The starting design was an 85-residue helical minibinder set against 4a-hydroxytetrahydrobiopterin dehydratase from an unclassified Streptomyces.

Target sequence: MPSEPLSQKEIEDRLRELPGWSFEDDRIHRTYRLGSHRAAGAFVAHVCVVQDELNHHSDLTLGYDTVRLAVNSHDAGGRVTEKDFALAERVQALAPAHGAH

Starting binder: SRFERLLSLTRYLLRTDPKRLARFLEAALSLGSPIAAVVIAILAFIYAQRRGRPSRDVPSPEELERMVDRQPPETVDRLLEVAEQ

Folding the sequences together gives this model.
Amino acid sequence: MPSEPLSQKEIEDRLRELPGWSFEDDRIHRTYRLGSHRAAGAFVAHVCVVQDELNHHSDLTLGYDTVRLAVNSHDAGGRVTEKDFALAERVQALAPAHGAH
Amino acid sequence: SRFERLLSLTRYLLRTDPKRLARFLEAALSLGSPIAAVVIAILAFIYAQRRGRPSRDVPSPEELERMVDRQPPETVDRLLEVAEQ
Repeated sequence: MPSEPLSQKEIEDRLRELPGWSFEDDRIHRTYRLGSHRAAGAFVAHVCVVQDELNHHSDLTLGYDTVRLAVNSHDAGGRVTEKDFALAERVQALAPAHGAH
Repeated sequence: SRFERLLSLTRYLLRTDPKRLARFLEAALSLGSPIAAVVIAILAFIYAQRRGRPSRDVPSPEELERMVDRQPPETVDRLLEVAEQ
């Protein structure tokens, strides 16, 4: 079942619980910094596994020591939904173990 | 078997010591892409198992064992040593 788009206010409310995440251009996004290229690679690999588990995927950009995620829901007309926040919350939860800040 | 040890270790780290899991993934990457791909597949299997859902994108335990058995044994042993310390 497709998720319903969230209102601007709902998005802003949810972002208060996700420090570092922002809303722009109908996507939520964050850039994480890692302690090394290898740590960034490991973080991306772990995130990919989680995204497949959720069957919901973001645009991931691996830089030298950064990982950027940007996501919305194509099945909701390219708007942000609960699925996007579920993904962001899962990534935020695994970030400290990788040293991602 | 080496597969059973990798699976048990990966499952244990995910449950109890996520920082060591992160180091384990980094070590797998440093040892080479074939072994890193195997470890990623094992991690995917563990997540799928936790949700109780089979997925066509996740190898069976039998396939995972074959994937591990294709790796040089010394590479697997080195990875296990890193994580068990």

All structures and binding effects here were computed, not measured.

On binder helix 2, E26, L29 and S30 gathered around target R38, with L29 also covering the small G41 and A42. Binder L25 lay against target H46, while K19 and A22 reached target A97 and H98. On helix 3, I40 and L43 covered target A45, H46 and V49, Y47 hydrogen-bonded to target H46, and R51 formed a salt bridge with target E53.

## Candidate 1

L21I, E26L and L29V together sharply decreased predicted affinity. Binder E26 and L29 had rested on the target's R38 to A42 stretch, and L21 had grazed target H46. The candidate could not be placed reliably, perhaps because it lost an acid beside the arginine and shortened a leucine.

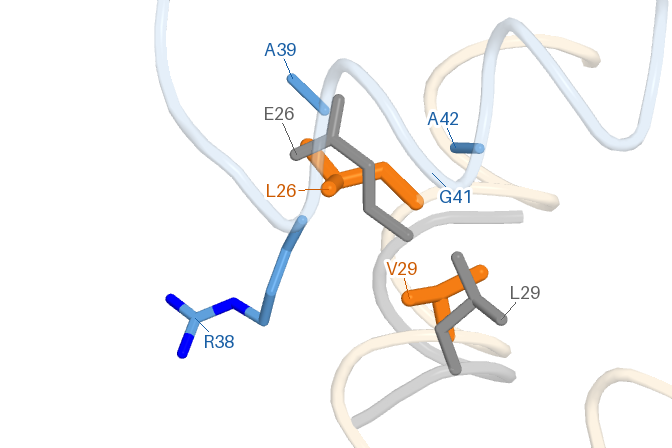
Binder L29V and E26L beside target R38, A39, G41 and A42, with old side chains gray, new ones orange and target residues blue. Only one of the repeated predictions is pictured each time, with dashes for its possible hydrogen bonds; a bond that most other predictions lack is treated as absent in the text.

## Candidate 2

The pair K19A and L21Q was predicted to destabilize the complex severely. Alanine removed most of the side chain that met target A97, and glutamine made a hydrophobic position near target H46 polar. No dependable binding mode remained to show which mattered.

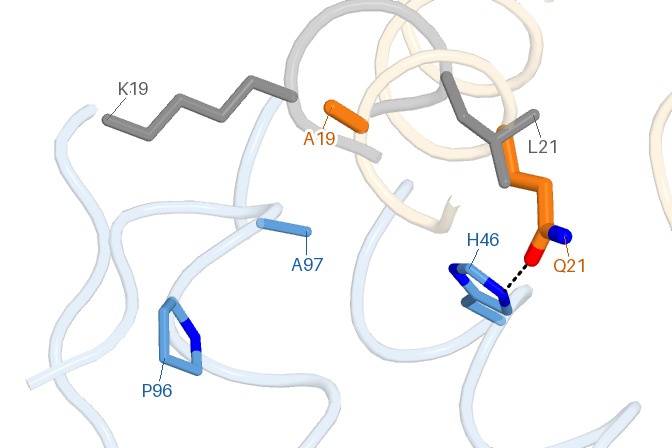
Binder L21Q and K19A with target H46, P96 and A97.

## Candidate 3

With A22N, R23V and L29I, the design was far less likely to bind, by the model. Binder A22 had sat against target H98, with R23 nearby, and the new placement was uncertain. Isoleucine branches closer to the backbone than leucine and may have fitted poorly over target G41 and A42.

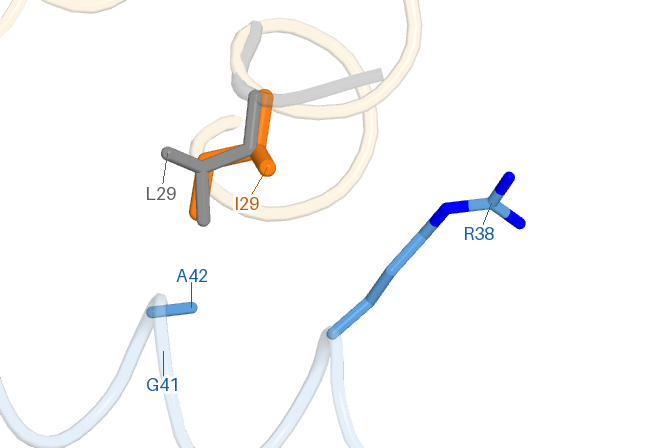
Binder L29I beside target R38, G41 and A42.

## Candidate 4

L25N with A44V was expected to hurt badly. Binder L25 had covered target H46, whereas A44 only brushed target V49. The model found no convincing arrangement, plausibly because asparagine offered less nonpolar surface at the center of the interface.

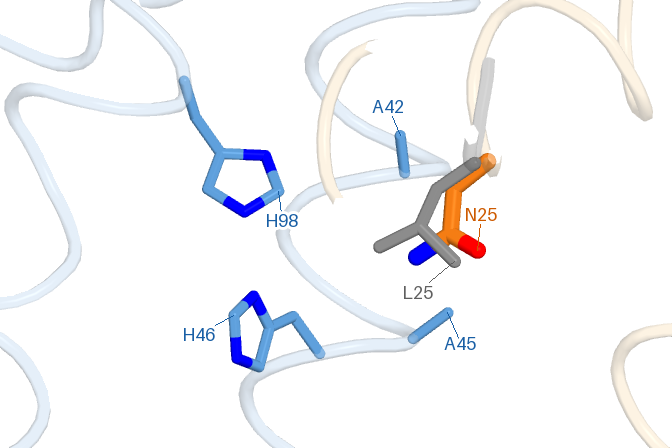
Binder L25N among target A42, A45, H46 and H98.

## Candidate 5

The predicted effect of L25Q and E26V was strongly negative. The old residues had contacted target H46, R38 and A39, but the new contacts could not be assigned. This second polar replacement for binder L25 again suggested a need for hydrophobicity, though neither was tested alone.

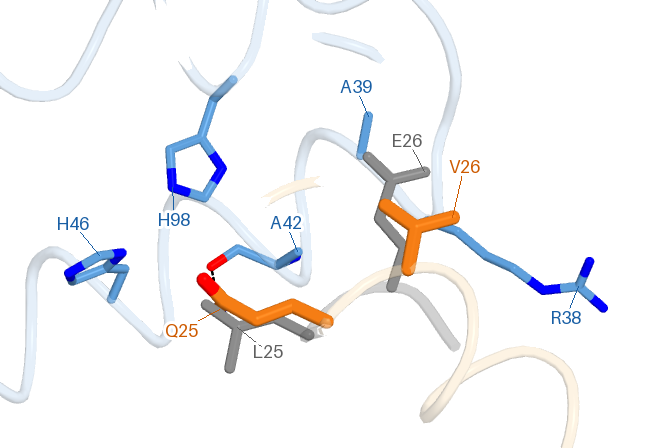
Binder L25Q and E26V with target R38, A39, A42, H46 and H98.

## Candidate 6

Predicted affinity decreased steeply with R23E, E26D and L29I, and the binder had no well-defined position. The swaps reversed a charge near target A97 and reshaped two contacts with target R38. Keeping an acid at binder position 26 was not enough in this combination.

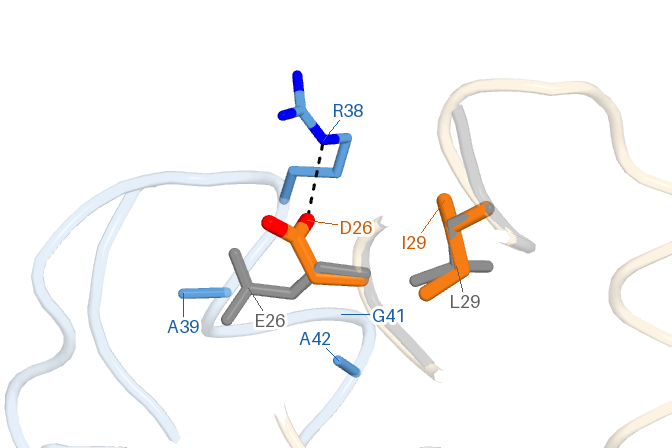
Binder L29I and E26D beside target R38, A39, G41 and A42.

## Candidate 7

L29F and Y47V were predicted to destabilize the complex. Binder F29 kept leucine's partners, but V47 lost the hydrogen bond to target H46 and lay against V49 and D52. Other contacts shifted: binder L14 reached target V49, while I40 and L43 left target A45 and H46, respectively. The gains apparently did not repay the losses.

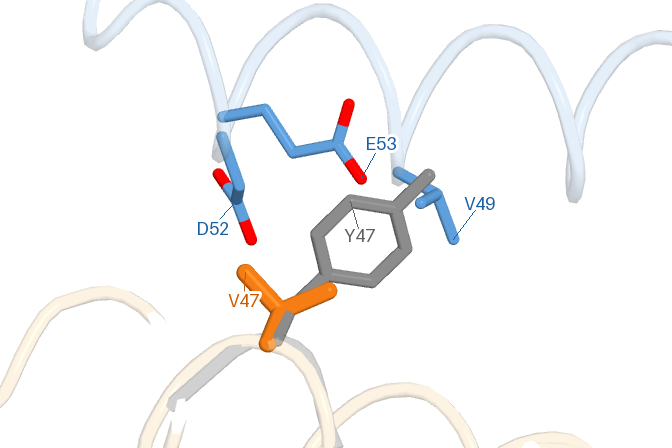
Binder Y47V with target V49, D52 and E53, the old binder superimposed on the new pose.

## Candidate 8

I40L with R51I had a negative predicted effect. Binder L40 still met target A45, and I51 still touched target E53, but without a salt bridge. That loss may have outweighed any relief from repulsion by target R90. The starting design remained the best design so far.

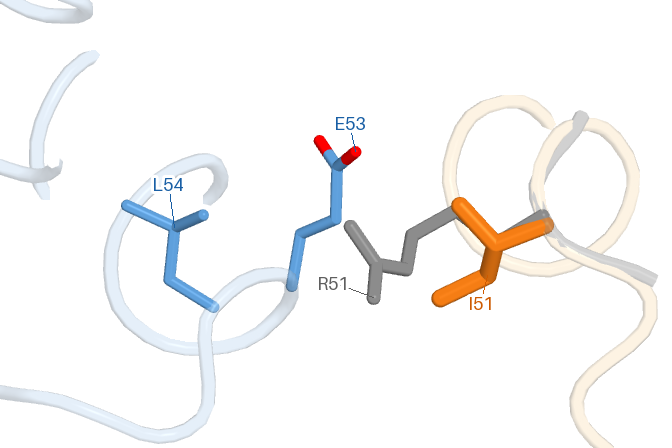
Binder R51I beside target E53 and L54.

## Candidate 9

R15Y, L21F and Y47V increased predicted affinity. Binder Y15 gained a hydrogen bond to target E53, and F21 settled against target H46, which leucine had only skimmed. Binder V47 left that histidine and lay against target D52 and E53, while L14 reached target V49.

Since Y47V also appeared in candidate 7, the new aromatics probably made the difference, perhaps with F21 replacing the ring lost from the histidine. All three swaps were carried forward.

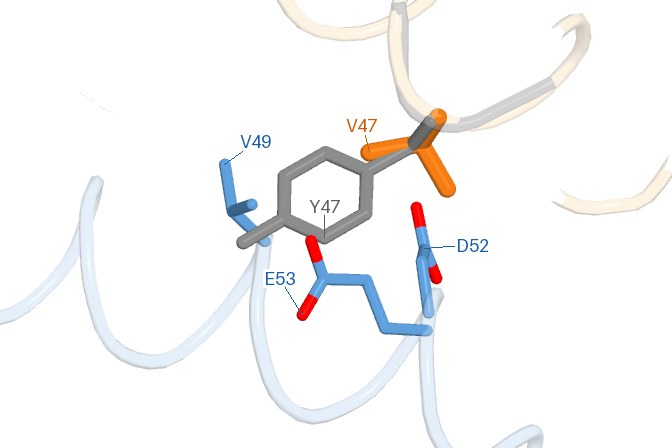
Binder Y47V near target V49, D52 and E53, with the old binder overlaid on the new pose.

## Candidate 10

L14A and R51E made binding much less likely, by the model, and left no trustworthy placement. Binder L14 had covered target V49, and R51 had hydrogen-bonded to the backbone of target E53. Alanine offered little reach, while glutamate could not donate that bond and brought negative charge toward an acidic patch.

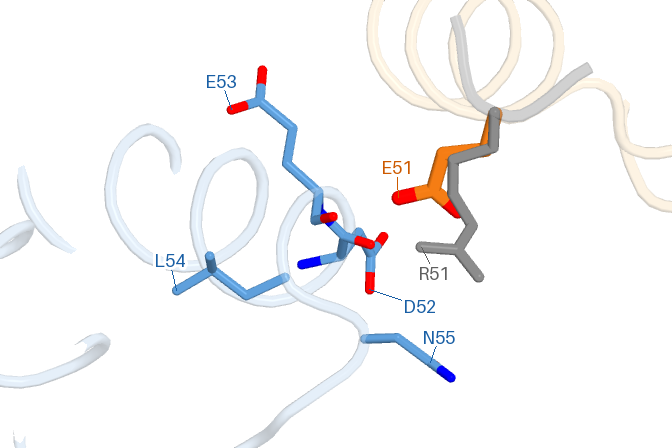
Binder R51E with target D52, E53, L54 and N55.

## Candidate 11

L14Y and R51I were predicted to stabilize the complex. Where leucine had met only target V49, binder Y14 spanned H46, V49 and V50 and took over hydrogen bonding to target E53 from binder Y15. Binder I51 lost arginine's backbone bond and made only glancing contact. Tyrosine's ring and hydroxyl seemed well suited to this mixed surface, although the swap was not isolated. This became the best design so far.

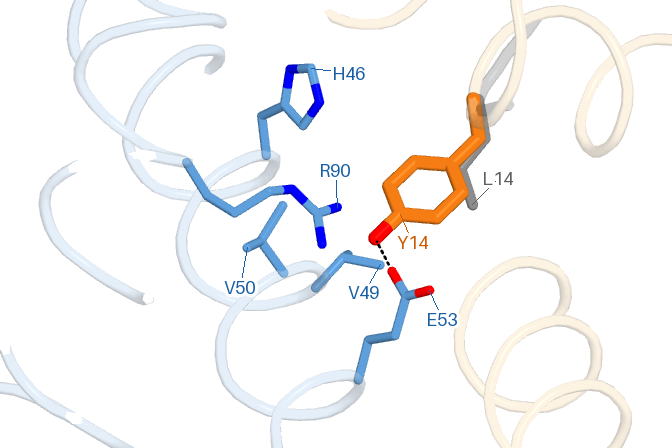
Binder L14Y among target H46, V49, V50, E53 and R90.

## Candidate 12

Y15K with R53T left predicted affinity essentially unchanged. The binder gave up a faint touch on target E53 and a contact with target N55, while its R50 gained a salt bridge to target E53. Either the lost contacts mattered little or the bridge offset them. Neither swap was kept.

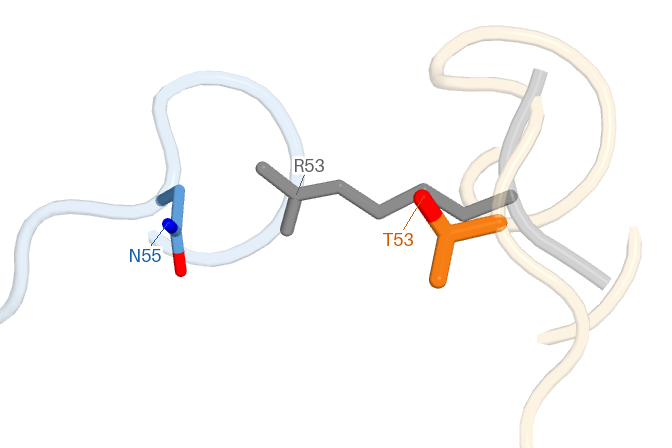
Binder R53T near target N55.

## Candidate 13

Y14V, Y15L and R53K were expected to hurt greatly. Binder V14 scarcely reached target V49 and lost tyrosine's other contacts, including its hydrogen bond. The remaining contact changes mirrored those in the neutral candidate 12, pointing to the loss of Y14 as the likely cause.

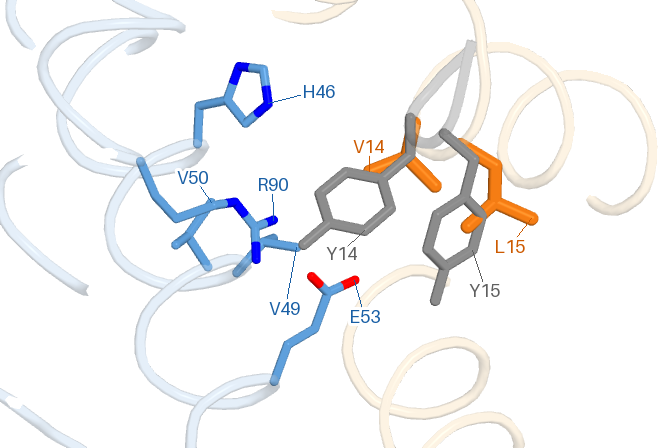
Binder Y14V and Y15L with target H46, V49, V50, E53 and R90.

## Candidate 14

Combining L29N, S30Q and R53D had a large negative predicted effect, and the binding geometry was unresolved. Asparagine replaced the hydrophobic cover over target G41 and A42, and glutamine added bulk beside target R38. The new loop aspartate may also have been repelled by the target's acids near N55.

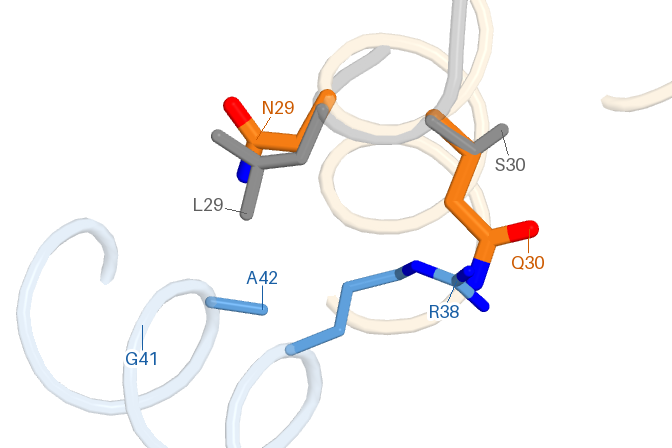
Binder L29N and S30Q beside target R38, G41 and A42, with the candidate overlaid on the earlier pose.

## Candidate 15

F21L, A22L and L29M greatly decreased predicted affinity. They removed a ring from target H46, enlarged the residue facing target H98 and put a more flexible chain over G41 and A42. No reliable complex emerged, suggesting that helix 2 needed particular shapes as well as hydrophobicity.

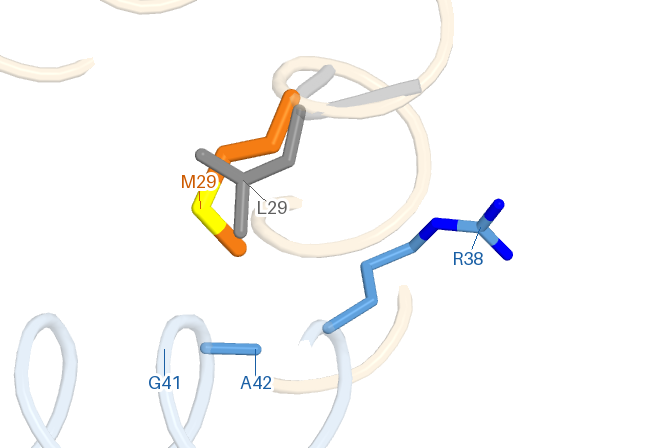
Binder L29M beside target R38, G41 and A42, with the candidate superimposed on the earlier pose.

## Candidate 16

By the model, a design with Y14H, A22N and R53H was far less likely to bind, and its position was ambiguous. Histidine may have been too short to reproduce binder Y14's bond to target E53, and asparagine may have crowded target H98.

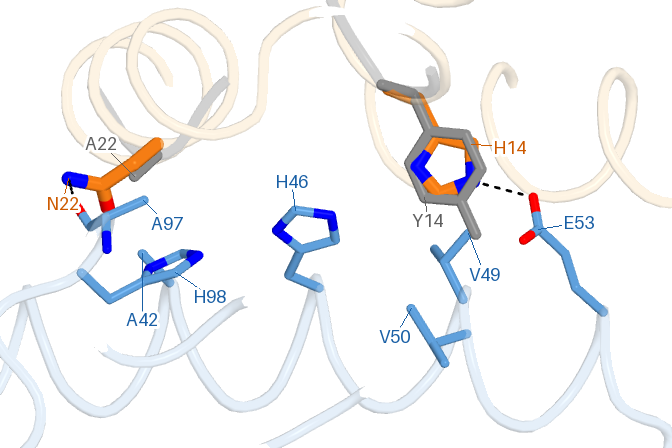
Binder Y14H and A22N with target H46, V49, V50, E53, A97 and H98.

## Candidate 17

K19F, S30D and R53L were expected to help. Binder F19 lay across target P96 and A97, where lysine had come to make only marginal contact, and D30 added a salt bridge to target R38. Binder R23 also gained a hydrogen bond to the backbone of target A97, while L53 lost touch with target N55. Both the ring against proline and the charge pairing were plausible contributors. All three swaps entered the best design so far.

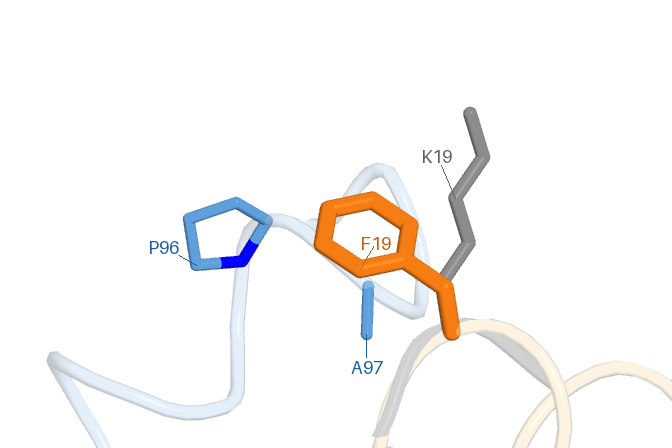
Binder K19F beside target P96 and A97.

## Candidate 18

L43F and I51A were predicted to destabilize the complex heavily. Binder L43 had rested on target V49, and I51 by now leaned on target E53. Crowding at the first site or lost contact at the second could have been responsible, but the modelled arrangement was too uncertain to tell.

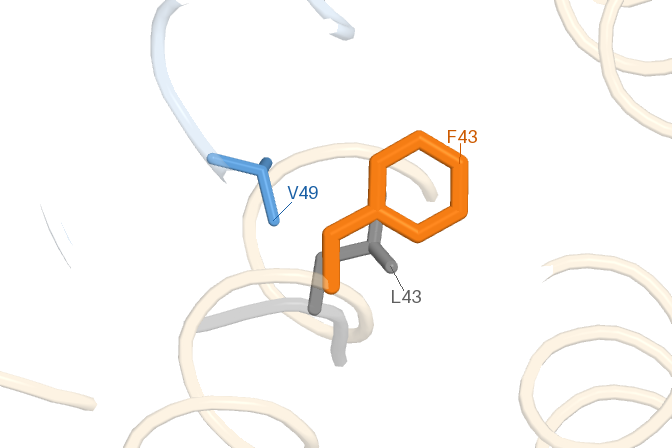
Binder L43F beside target V49.

## Candidate 19

L25W with L43N brought a large decrease in predicted affinity. Binder W25 kept target A42 but traded H46 for A45, while N43 set a polar amide against target V49. Both residues still made contact, though probably with a poorer match of shape and chemistry. Neither was kept.

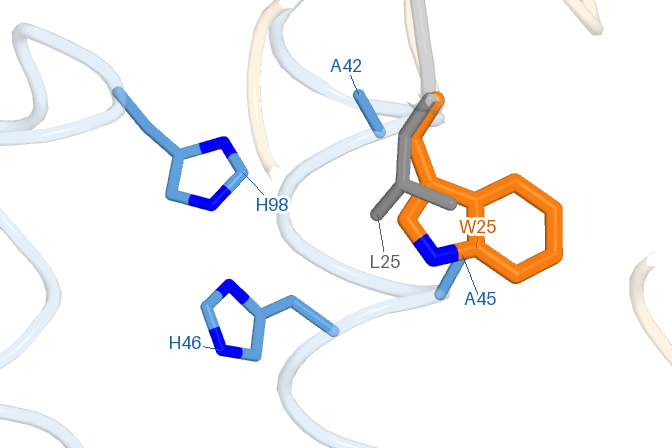
Binder L25W among target A42, A45, H46 and H98.

## The final design

Candidate 17 was the best overall, with predicted affinity far above that of the start. It carried L14Y, R15Y, K19F, L21F, S30D, Y47V, R51I and R53L.

Final binder: SRFERLLSLTRYLYYTDPFRFARFLEAALDLGSPIAAVVIAILAFIVAQRIGLPSRDVPSPEELERMVDRQPPETVDRLLEVAEQ

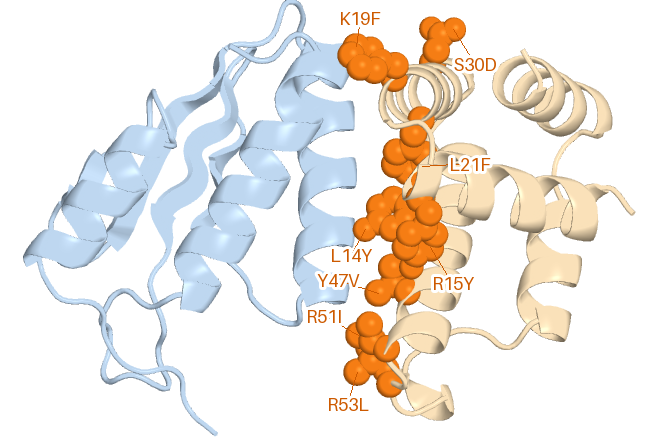
The final complex, with the target pale blue, the binder pale orange and side chains that differ from the start as orange spheres.

## What the target wants

The predictions favored aromatic and hydrophobic cover over target A42, H46, V49 and V50, supplied by binder Y14, F21, L25 and L43. Tyrosine at 14 had the clearest support, covering this patch while hydrogen-bonding to target E53. Around target R38, the preferred design had leucine at binder position 29, flanked by acids at 26 and 30. Along target P96 to H98, it had a ring at binder 19, a small residue at 22 and a hydrogen-bond donor at 23.

Binder positions 15 and 53 appeared less important once Y14 was present. The aliphatic V47 and I51 seemed to depend on context, each appearing in a predicted gain only when a new aromatic engaged its former partner.

The predictions disfavored candidates with polar residues at binder 21, 25 or 43, large rings at 25 or 43, smaller residues at 14, larger ones at 22, an acid at 51, or any tested replacement of E26 or L29. Every candidate combined swaps, so these preferences for individual positions remain inferences.